Interviewer: What surface does this minibinder cover?

Designer: A largely hydrophobic, mostly helical face of a TetR/AcrR family transcriptional regulator from Eubacteriales. All structures and binding outcomes here are computed, not measured.

Interviewer: The target sequence is: MPEARSNRRVRFTRSALREALIDLILEKPLVSITVKDICARADINRSTFYLHFKDVTDILRTTEDEIFEHMHEHAPMHERECRDLQEIKGFFIDFLEQIRSNPRIMKVIQVLCSEQGDPYFVRKLQTMTYEAFLDGWDMHMMPEMSEQRKLLVFSYIISGMVSMLSTWATRAQDTPTEQVVSLLMGLMWHGLDCFAASDPKSAFPTE

The starting binder, our first reference, is: SISRFLRLRASRLSPRMRRSFYGVAAGERDAFRRFLDDFDADEDSDEDELLNGILSLLVHYLHEIPVKMLEERQ

The predicted pose of the binder on its target:
């Protein structure tokens, strides 16, 4: 058989197994999912599964890695975006509301972000967000702040944002989307005052 | 660099989904609904591509908000 046909069969087999895993995540606790379950759902025998993946953890990590793929390339230019903060807030609210209105997507996010889910998923989201901040032009917008201080502040902001949204998705989803976005942006806006202060003491109120 | 980030993520999407993906990032009205509709219409797309697109757009917003706040303060 030509190598191209063999490669297409491998891609279809791996994709079918990953889709089966996602379907099973929607039906039962992640810890309860077995290789047998995945193979039965995908209509693929277990020996074929083991040609591609070592176990359930391996296919889960591979699936998450493909969701979170990060690449470094030389960027030729910065594209301009002409938005004020109120427009960005409105677009972000609409984006989150559309995700909430999709039960399948929302349920996958809830399961992976939950306490009994996959801490690797949340960690990858935090890392990906942090790398977007570090990988380019945006670090040049704060020339008066030391690199160490930038690291500390952005670590806090990014972890806080991701944690807030994760908690909202899993344990506080009845909170209106506008309220969650307003809280996130309000905390960020006032927290960024430490960037504007020339004296760290003046960034923290004493009276 | 966020533009480079968005181009790398969009390269995994079909041409139809790529257009609606950039529409969401640009804040076009109803763009995310179009993105979801384009996914449902694309026979070759799978759910990890959809989730990749959604999470990439989330990172875009989480990056754009503080960047714009810093720009307005300067």
């Amino acid at each position: 058989m030509p190598e191209a046909r063999s490669n297409r069969r491998v891609r279809f087999t791996r994709s079918a197994l990953r889709e089966a895993l996602i379907d099973l995540i929607l039906e039962k606790p992640l810890v309860s999912i077995t290789v047998k379950d995945i193979c039965a759902r995908a209509d693929i025998n277990r020996s074929t599964f083991y040609l591609h993946f070592k176990d359930v953890t391996d296919i889960l990590r591979t699936t998450e890695d493909e969701i979170f793929e990060h690449m470094h390339e030389h960027a030729p230019m910065h594209e301009r975006e002409c938005r004020d903060l109120q427009e960005i807030k409105g677009f972000f609210i609409d984006f989150l509301e559309q995700i909430r209105s999709n039960p399948r997507i929302m349920k996958v996010i809830q399961v992976l972000c939950s306490e009994q889910g996959d801490p690797y998923f949340v960690r990858k989201l935090q890392t990906m967000t942090y790398e977007a901040f570090l990988d380019g032009w945006d670090m040049h917008m704060m020339p008066e702040m030391s690199e160490q201080r930038k690291l500390l502040v952005f670590s806090y902001i990014i972890s806080g944002m991701v944690s807030m949204l994760s908690t909202w998705a899993t344990r506080a989803q009845d909170t209106p989307t506008e309220q969650v976005v307003s809280l996130l942006m309000g905390l960020m806006w006032h927290g960024l005052d430490c960037f504007a202060a020339s004296d760290p003491k003046s960034a923290f109120p004493t009276e | 660099s966020i533009s480079r980030f968005l181009r790398l993520r969009a390269s995994r999407l079909s041409p139809r989904m790529r257009r609606s993906f950039y529409g969401v990032a640009a804040g076009e009205r109803d763009a995310f609904r179009r993105f979801l509709d384009d996914f449902d219409a694309d026979e070759d797309s799978d759910e990890d591509e959809l989730l990749n697109g959604i999470l990439s757009l989330l990172v875009h917003y989480l990056h754009e908000i503080p960047v714009k706040m810093l720009e307005e303060r300067q």

What comes of giving the binder isoleucine in place of Phe5, methionine in place of Arg7, lysine in place of Ala26 and arginine in place of Lys68?

Designer: A predicted loss. In the reference, Arg7 on the first helix pairs with target Glu79, a salt bridge methionine cannot make, and Lys68 lies against target Asp84, Leu85 and Ile88. The variant cannot be placed reliably, so its contacts are unknown.

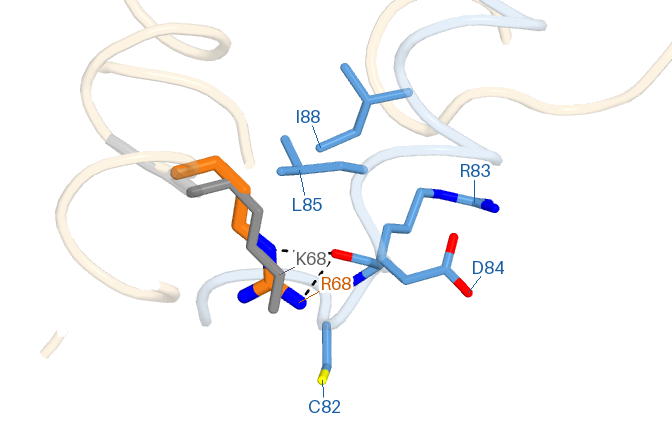
Arginine (orange) in place of Lys68 (gray), with target residues including Arg83 and Asp84 (blue). Only one of the repeated predictions is pictured each time, with dashes for its possible hydrogen bonds; the text follows the consensus of the predictions, so the two can differ.

Interviewer: And glutamine in place of Phe5, asparagine in place of Arg9, aspartate in place of Glu71 and asparagine in place of Arg73?

Designer: These are expected to hurt badly, and leave no dependable pose. Phe5 and Arg9 both touch target Met128, while Arg73 pairs with target Asp193. Smaller polar replacements may loosen both ends of the binder.

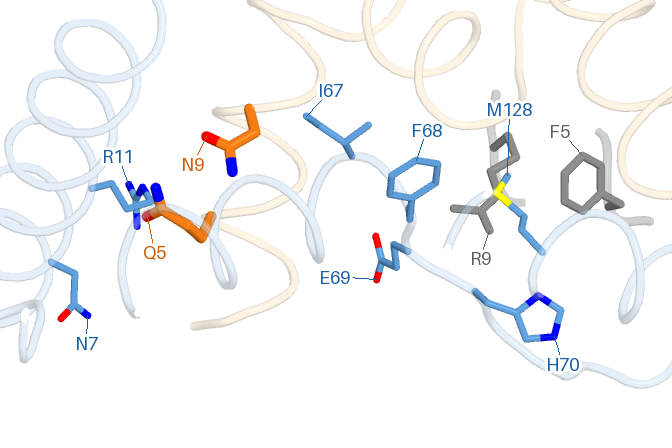
Asparagine in place of Arg9 and glutamine in place of Phe5, overlaid near target Glu69 and Met128.

Interviewer: Phenylalanine in place of Arg9, with histidine in place of Gln74?

Designer: That underperforms in silico, with its placement uncertain. Arg9 hydrogen-bonds to the target backbone at Phe68 and Glu69, which a phenyl ring cannot do. The terminal Gln74 has no lasting contact to lose.

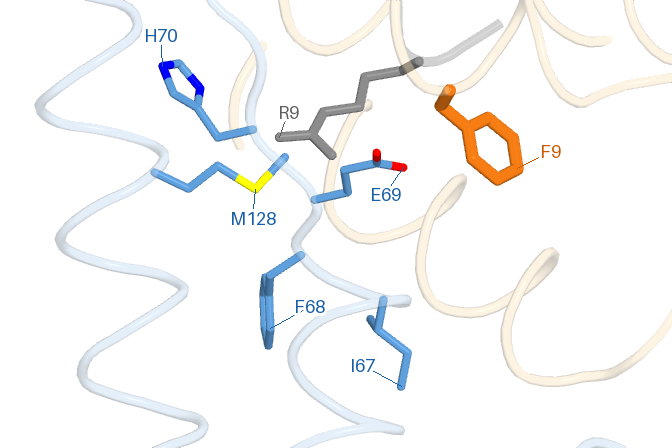
Phenylalanine in place of Arg9, overlaid near target Phe68 and Glu69.

Interviewer: What about arginine in place of Pro66 and alanine in place of Met69?

Designer: A large predicted loss. Both sit on the long fourth helix, Pro66 against target Phe133 and Met188, Met69 among target Leu85, Met185, Met188, Trp189 and Leu192. No clear pose emerges, but adding charge and removing bulk probably suit this greasy patch poorly.

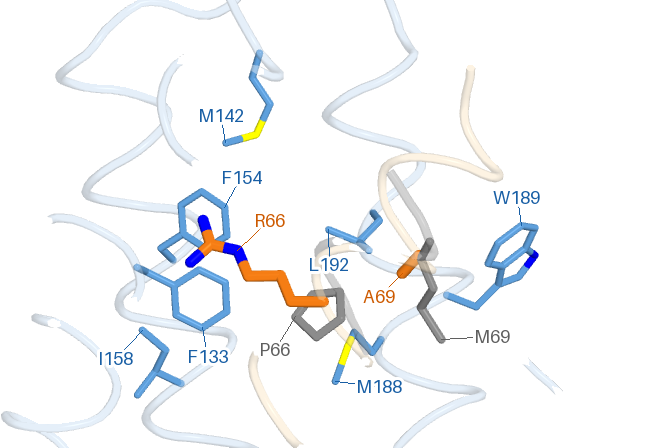
Alanine in place of Met69 and arginine in place of Pro66, overlaid near target Phe133 and Met188.

Interviewer: Tyrosine in place of Phe32, leucine in place of Tyr61, asparagine in place of Pro66 and phenylalanine in place of Met69?

Designer: The set is computed to be highly unfavorable. Tyr61 nestles among target Phe91, Phe92 and Phe95, and leucine may fill that aromatic cluster less well, though the new contacts are unresolved.

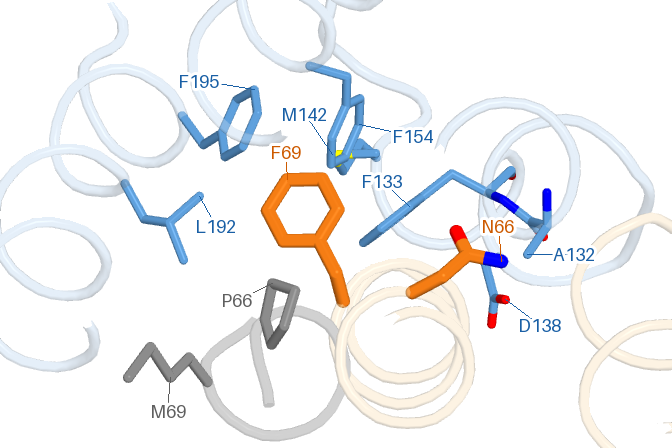
Phenylalanine in place of Met69 and asparagine in place of Pro66, overlaid near target Phe133 and Leu192.

Interviewer: How about leucine in place of Ser1, isoleucine in place of Phe32, glutamine in place of Glu64 and proline in place of Lys68?

Designer: They are predicted to be very damaging, with no settled pose. Lys68 hydrogen-bonds to the backbone of target Arg83. Proline cannot donate that bond and may also bend the fourth helix.

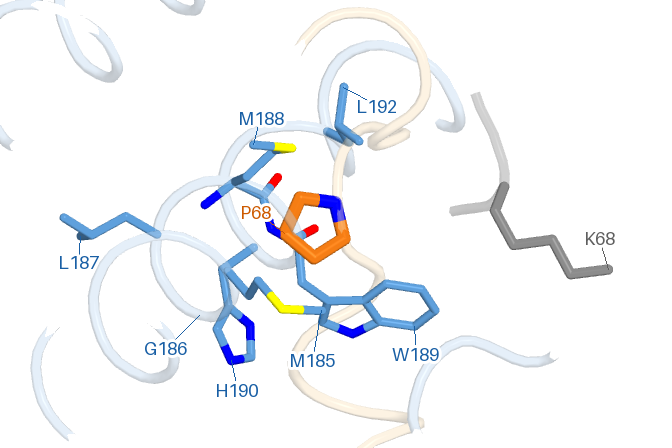
Proline in place of Lys68, overlaid with target Met188 and Trp189.

Interviewer: Leucine in place of Arg4, and tyrosine in place of each of Asp48, Met69 and Glu72?

Designer: This is expected to hurt. Arg4 forms a salt bridge with target Asp135, and Asp48 another with target Arg18. Neutral replacements can keep neither, and where the tyrosines would settle is unclear.

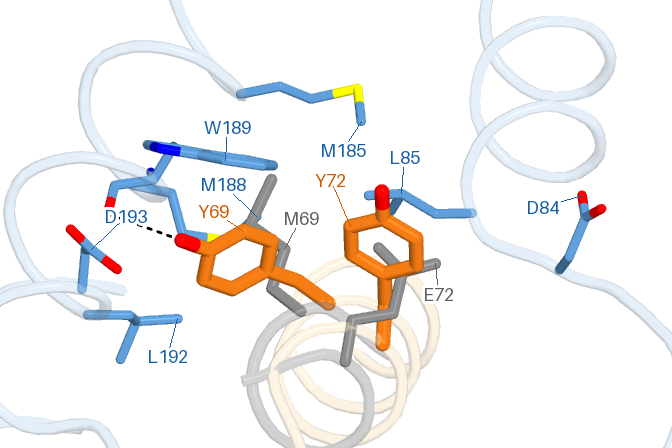
Tyrosine in place of Met69 and Glu72, near target Leu85 and Trp189.

Interviewer: Take leucine in place of Phe5, valine in place of Leu51, methionine in place of Tyr61 and serine in place of Arg73.

Designer: That variant underperforms severely in silico and lacks a trustworthy pose. Arg73 lies along target Trp189 and Leu192 while reaching Asp193. Serine offers neither the length nor the charge, and losing two aromatic rings may add to the cost.

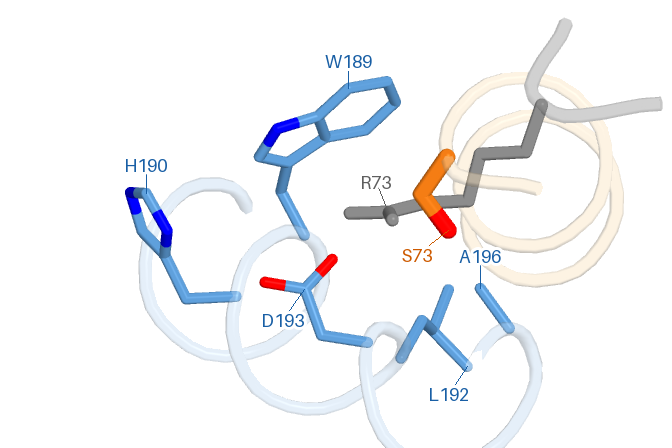
Serine in place of Arg73, overlaid near target Trp189 and Asp193.

Interviewer: Serine in place of both Ala26 and Leu55, and histidine in place of both Phe32 and Leu51?

Designer: The predicted loss is large. Phe32 covers target Phe95 and Ile99, Leu51 meets target Ile67, and Leu55 meets target Phe68 and Phe121. The new arrangement is uncertain, but polar groups plausibly match these nonpolar partners poorly.

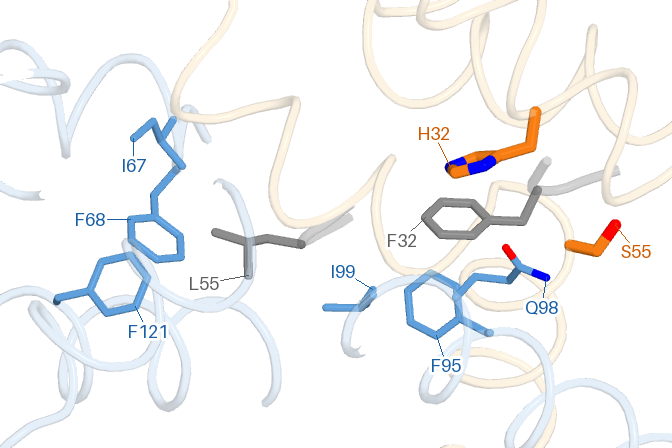
Serine in place of Leu55 and histidine in place of Phe32, overlaid near target Phe95 and Phe121.

Interviewer: And lysine in place of Leu8, with isoleucine in place of Phe32?

Designer: The pair is computed to be unfavorable. Lysine brings charge where Leu8 rests on target Met71 and Glu73, and isoleucine removes the third helix's ring beside target Phe95. Without a reliable pose, either could be responsible.

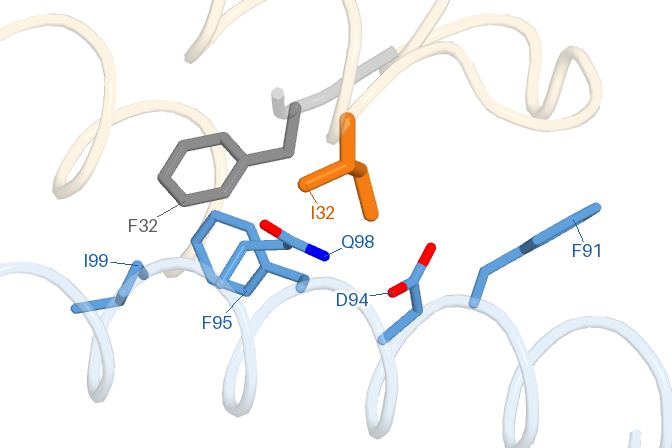
Isoleucine in place of Phe32, near target Phe95, Gln98 and Ile99.

Interviewer: Glutamine in place of Arg9 and alanine in place of Met69?

Designer: Together they are expected to hurt greatly, and the binder's position is unresolved. Both variants with alanine here fare very poorly, suggesting that the patch around target Met185 needs filling, although neither isolates that swap.

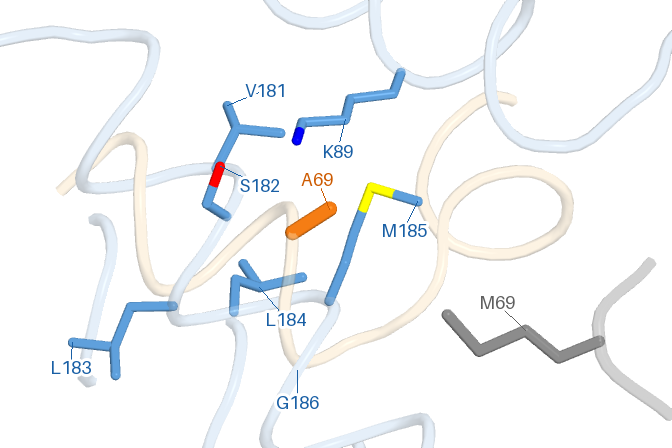
Alanine in place of Met69, overlaid with target Leu184 and Met185.

Interviewer: What of tyrosine in place of Phe5 and glutamate in place of Leu50?

Designer: A predicted loss, with no firm placement. Phe5 touches target Met128, and tyrosine keeps its ring. Leu50 touches target Ile105, where burying a carboxylate could be costly, but the two effects cannot be separated.

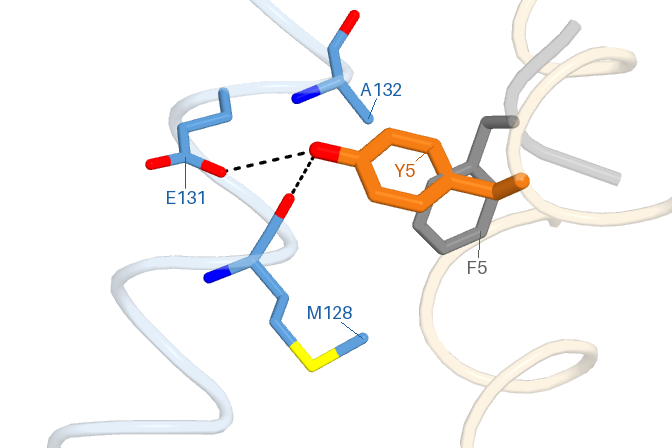
Tyrosine in place of Phe5, near target Met128, Glu131 and Ala132.

Interviewer: Isoleucine in place of Arg4, aspartate in place of Leu55, arginine in place of His63 and lysine in place of Arg73?

Designer: This combination is predicted to be damaging. Its contacts are unknown, but it puts charges where Leu55 meets target Phe121 and His63 meets target Phe133, perhaps disrupting that packing. Lysine does preserve Arg73's charge.

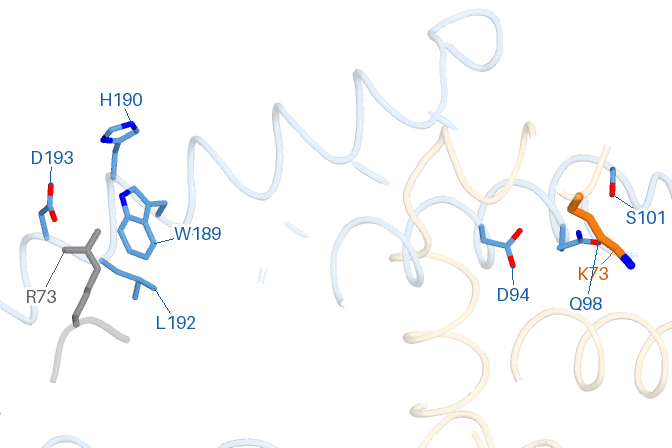
Lysine in place of Arg73, overlaid with target Trp189 and Asp193.

Interviewer: How about aspartate in place of Arg34 and phenylalanine in place of Pro66?

Designer: A predicted gain, and both swaps enter the reference. Phe66 keeps proline's partners, target Phe133 and Met188, and adds Phe154 and Leu192, while nearby packing rearranges. The ring probably fills hydrophobic space, and removing proline may steady the helix. Binder position 34 has no stable contact before or after, though a contribution from it cannot be excluded.

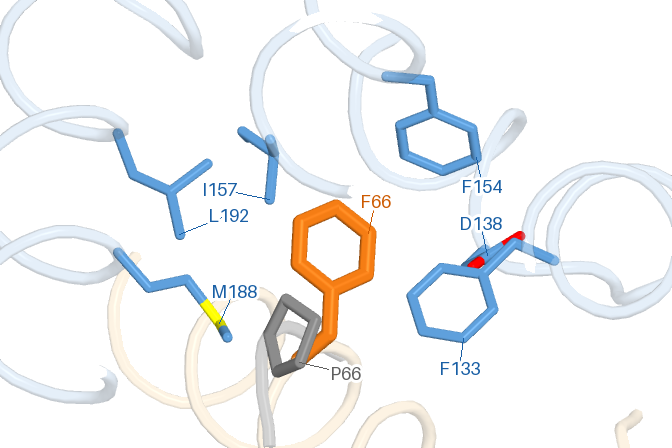
Phenylalanine in place of Pro66, near target Phe133, Phe154, Met188 and Leu192.

Interviewer: On that reference, aspartate in place of Ser1, leucine in place of Arg9, and proline in place of both Leu36 and Ile54?

Designer: They are computed to be strongly unfavorable, giving no credible pose. Ile54 sits against target Ile99 and Ile105, and Leu36 grazes the latter. Prolines could distort both the third and fourth helices.

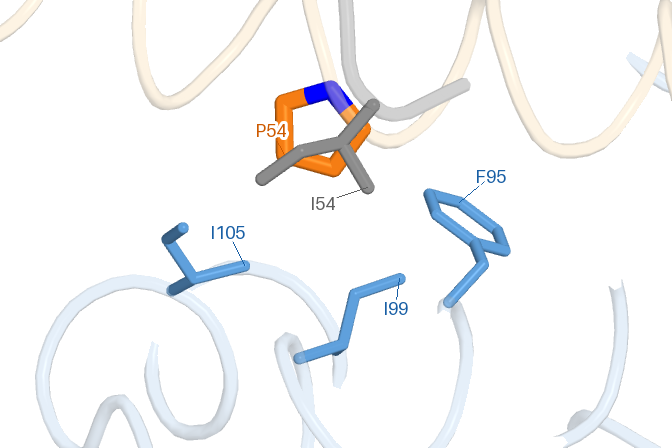
Proline in place of Ile54, near target Ile99 and Ile105.

Interviewer: Isoleucine in place of Leu6, tryptophan in place of Met69, and methionine in place of both Tyr61 and Glu71?

Designer: A steep predicted loss, with the geometry undetermined. Rigid tryptophan may not fit where flexible Met69 lies against target Met188 and Trp189, and Tyr61's aromatic packing is given up too.

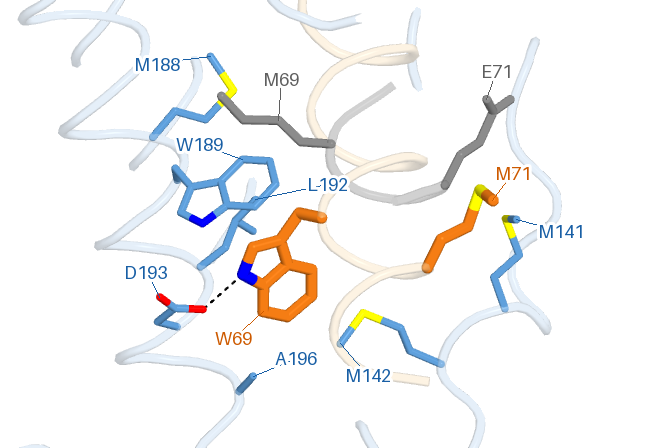
Tryptophan in place of Met69 and methionine in place of Glu71, near target Met141 and Trp189.

Interviewer: Leucine in place of Ala26 and proline in place of Gly27?

Designer: The variant underperforms in silico. On the second helix, Leu26 trades alanine's contact with target Arg80 for His78, Cys82, Ile88 and Phe91. In the adjoining loop, Pro27 meets target Pro76 and His78, whereas glycine only brushes Phe91. But the binder shifts, losing hydrogen bonds to target Glu69 and Ile67 and a salt bridge to Arg18, which may outweigh the added packing.

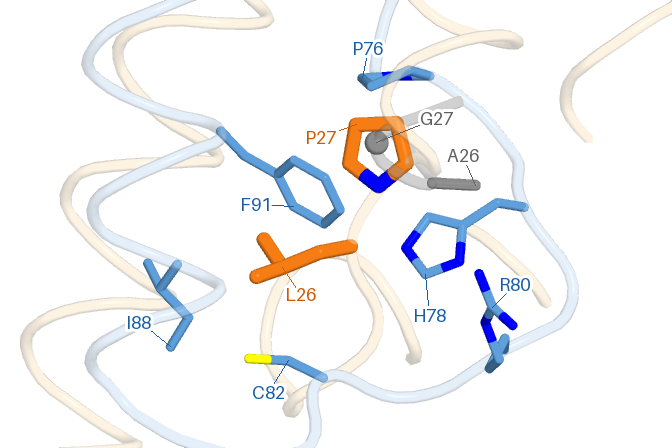
Leucine in place of Ala26 and proline in place of Gly27, near target His78 and Phe91.

Interviewer: And tyrosine in place of Phe5, methionine in place of Leu55, isoleucine in place of Leu57 and lysine in place of Glu64?

Designer: This far outperforms the reference in silico, and all four carry forward. The binder shifts. Where Phe5 only skims target Met71 and Ala132, Tyr5 meets target Ile25, Met128 and Glu131, its backbone hydrogen-bonding to Asp135. Met55 keeps target Phe121 and exchanges Phe68 for Lys124, Leu125 and Met128. Ile57 retains target Phe95, and Lys64 rests on target Cys82 and on Ile88, which glutamate hardly reaches.

Two salt bridges to target Arg18 disappear, so broader packing may be compensating. No single swap earns the credit, and the same tyrosine accompanies a predicted loss when paired with glutamate in place of Leu50.

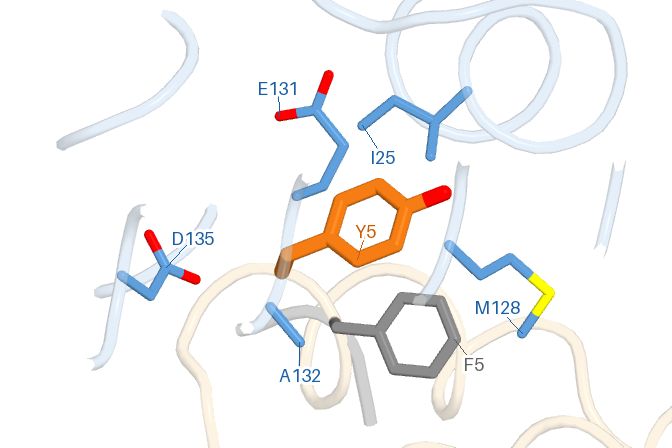
Tyrosine in place of Phe5, with the old binder overlaid on the new pose, near target Ile25, Met128 and Asp135.

Interviewer: Which design is best overall?

Designer: That one, a large predicted gain over the start with a confidently modelled interface. It carries Tyr5, Asp34, Met55, Ile57, Lys64 and Phe66, and reads: SISRYLRLRASRLSPRMRRSFYGVAAGERDAFRDFLDDFDADEDSDEDELLNGIMSILVHYLHKIFVKMLEERQ

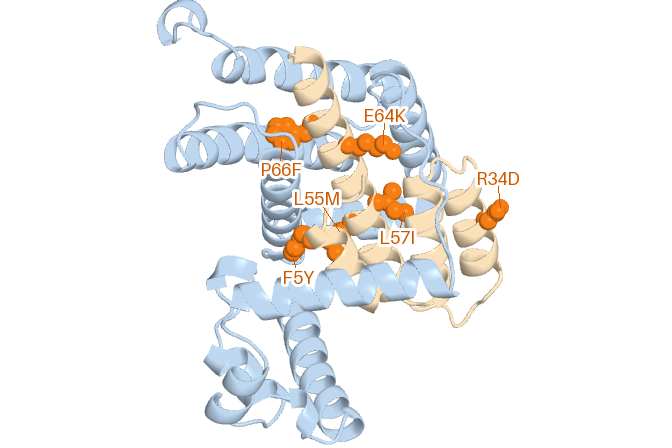
The final complex, with the target pale blue, the binder pale orange and side chains that differ from the start as orange spheres.

Interviewer: So what does this target want from a binder?

Designer: The predictions favor a long hydrophobic helix face, with aliphatic side chains at binder positions 50, 51, 54, 58, 62 and 65, aromatics at 61 and 66, and flexible methionines at 55 and 69. Phe32 adds a ring beside target Phe95, and Tyr5 one beside target Met128. At the edges, long basic side chains suit: Arg4 for target Asp135, Lys68 for the backbone of target Arg83, and Arg73 for target Asp193.

Because the swaps come in groups, each preference is an inference. Still, the predictions argue against polar or charged groups on the hydrophobic face, new prolines within helices, and either alanine or an aromatic in place of Met69.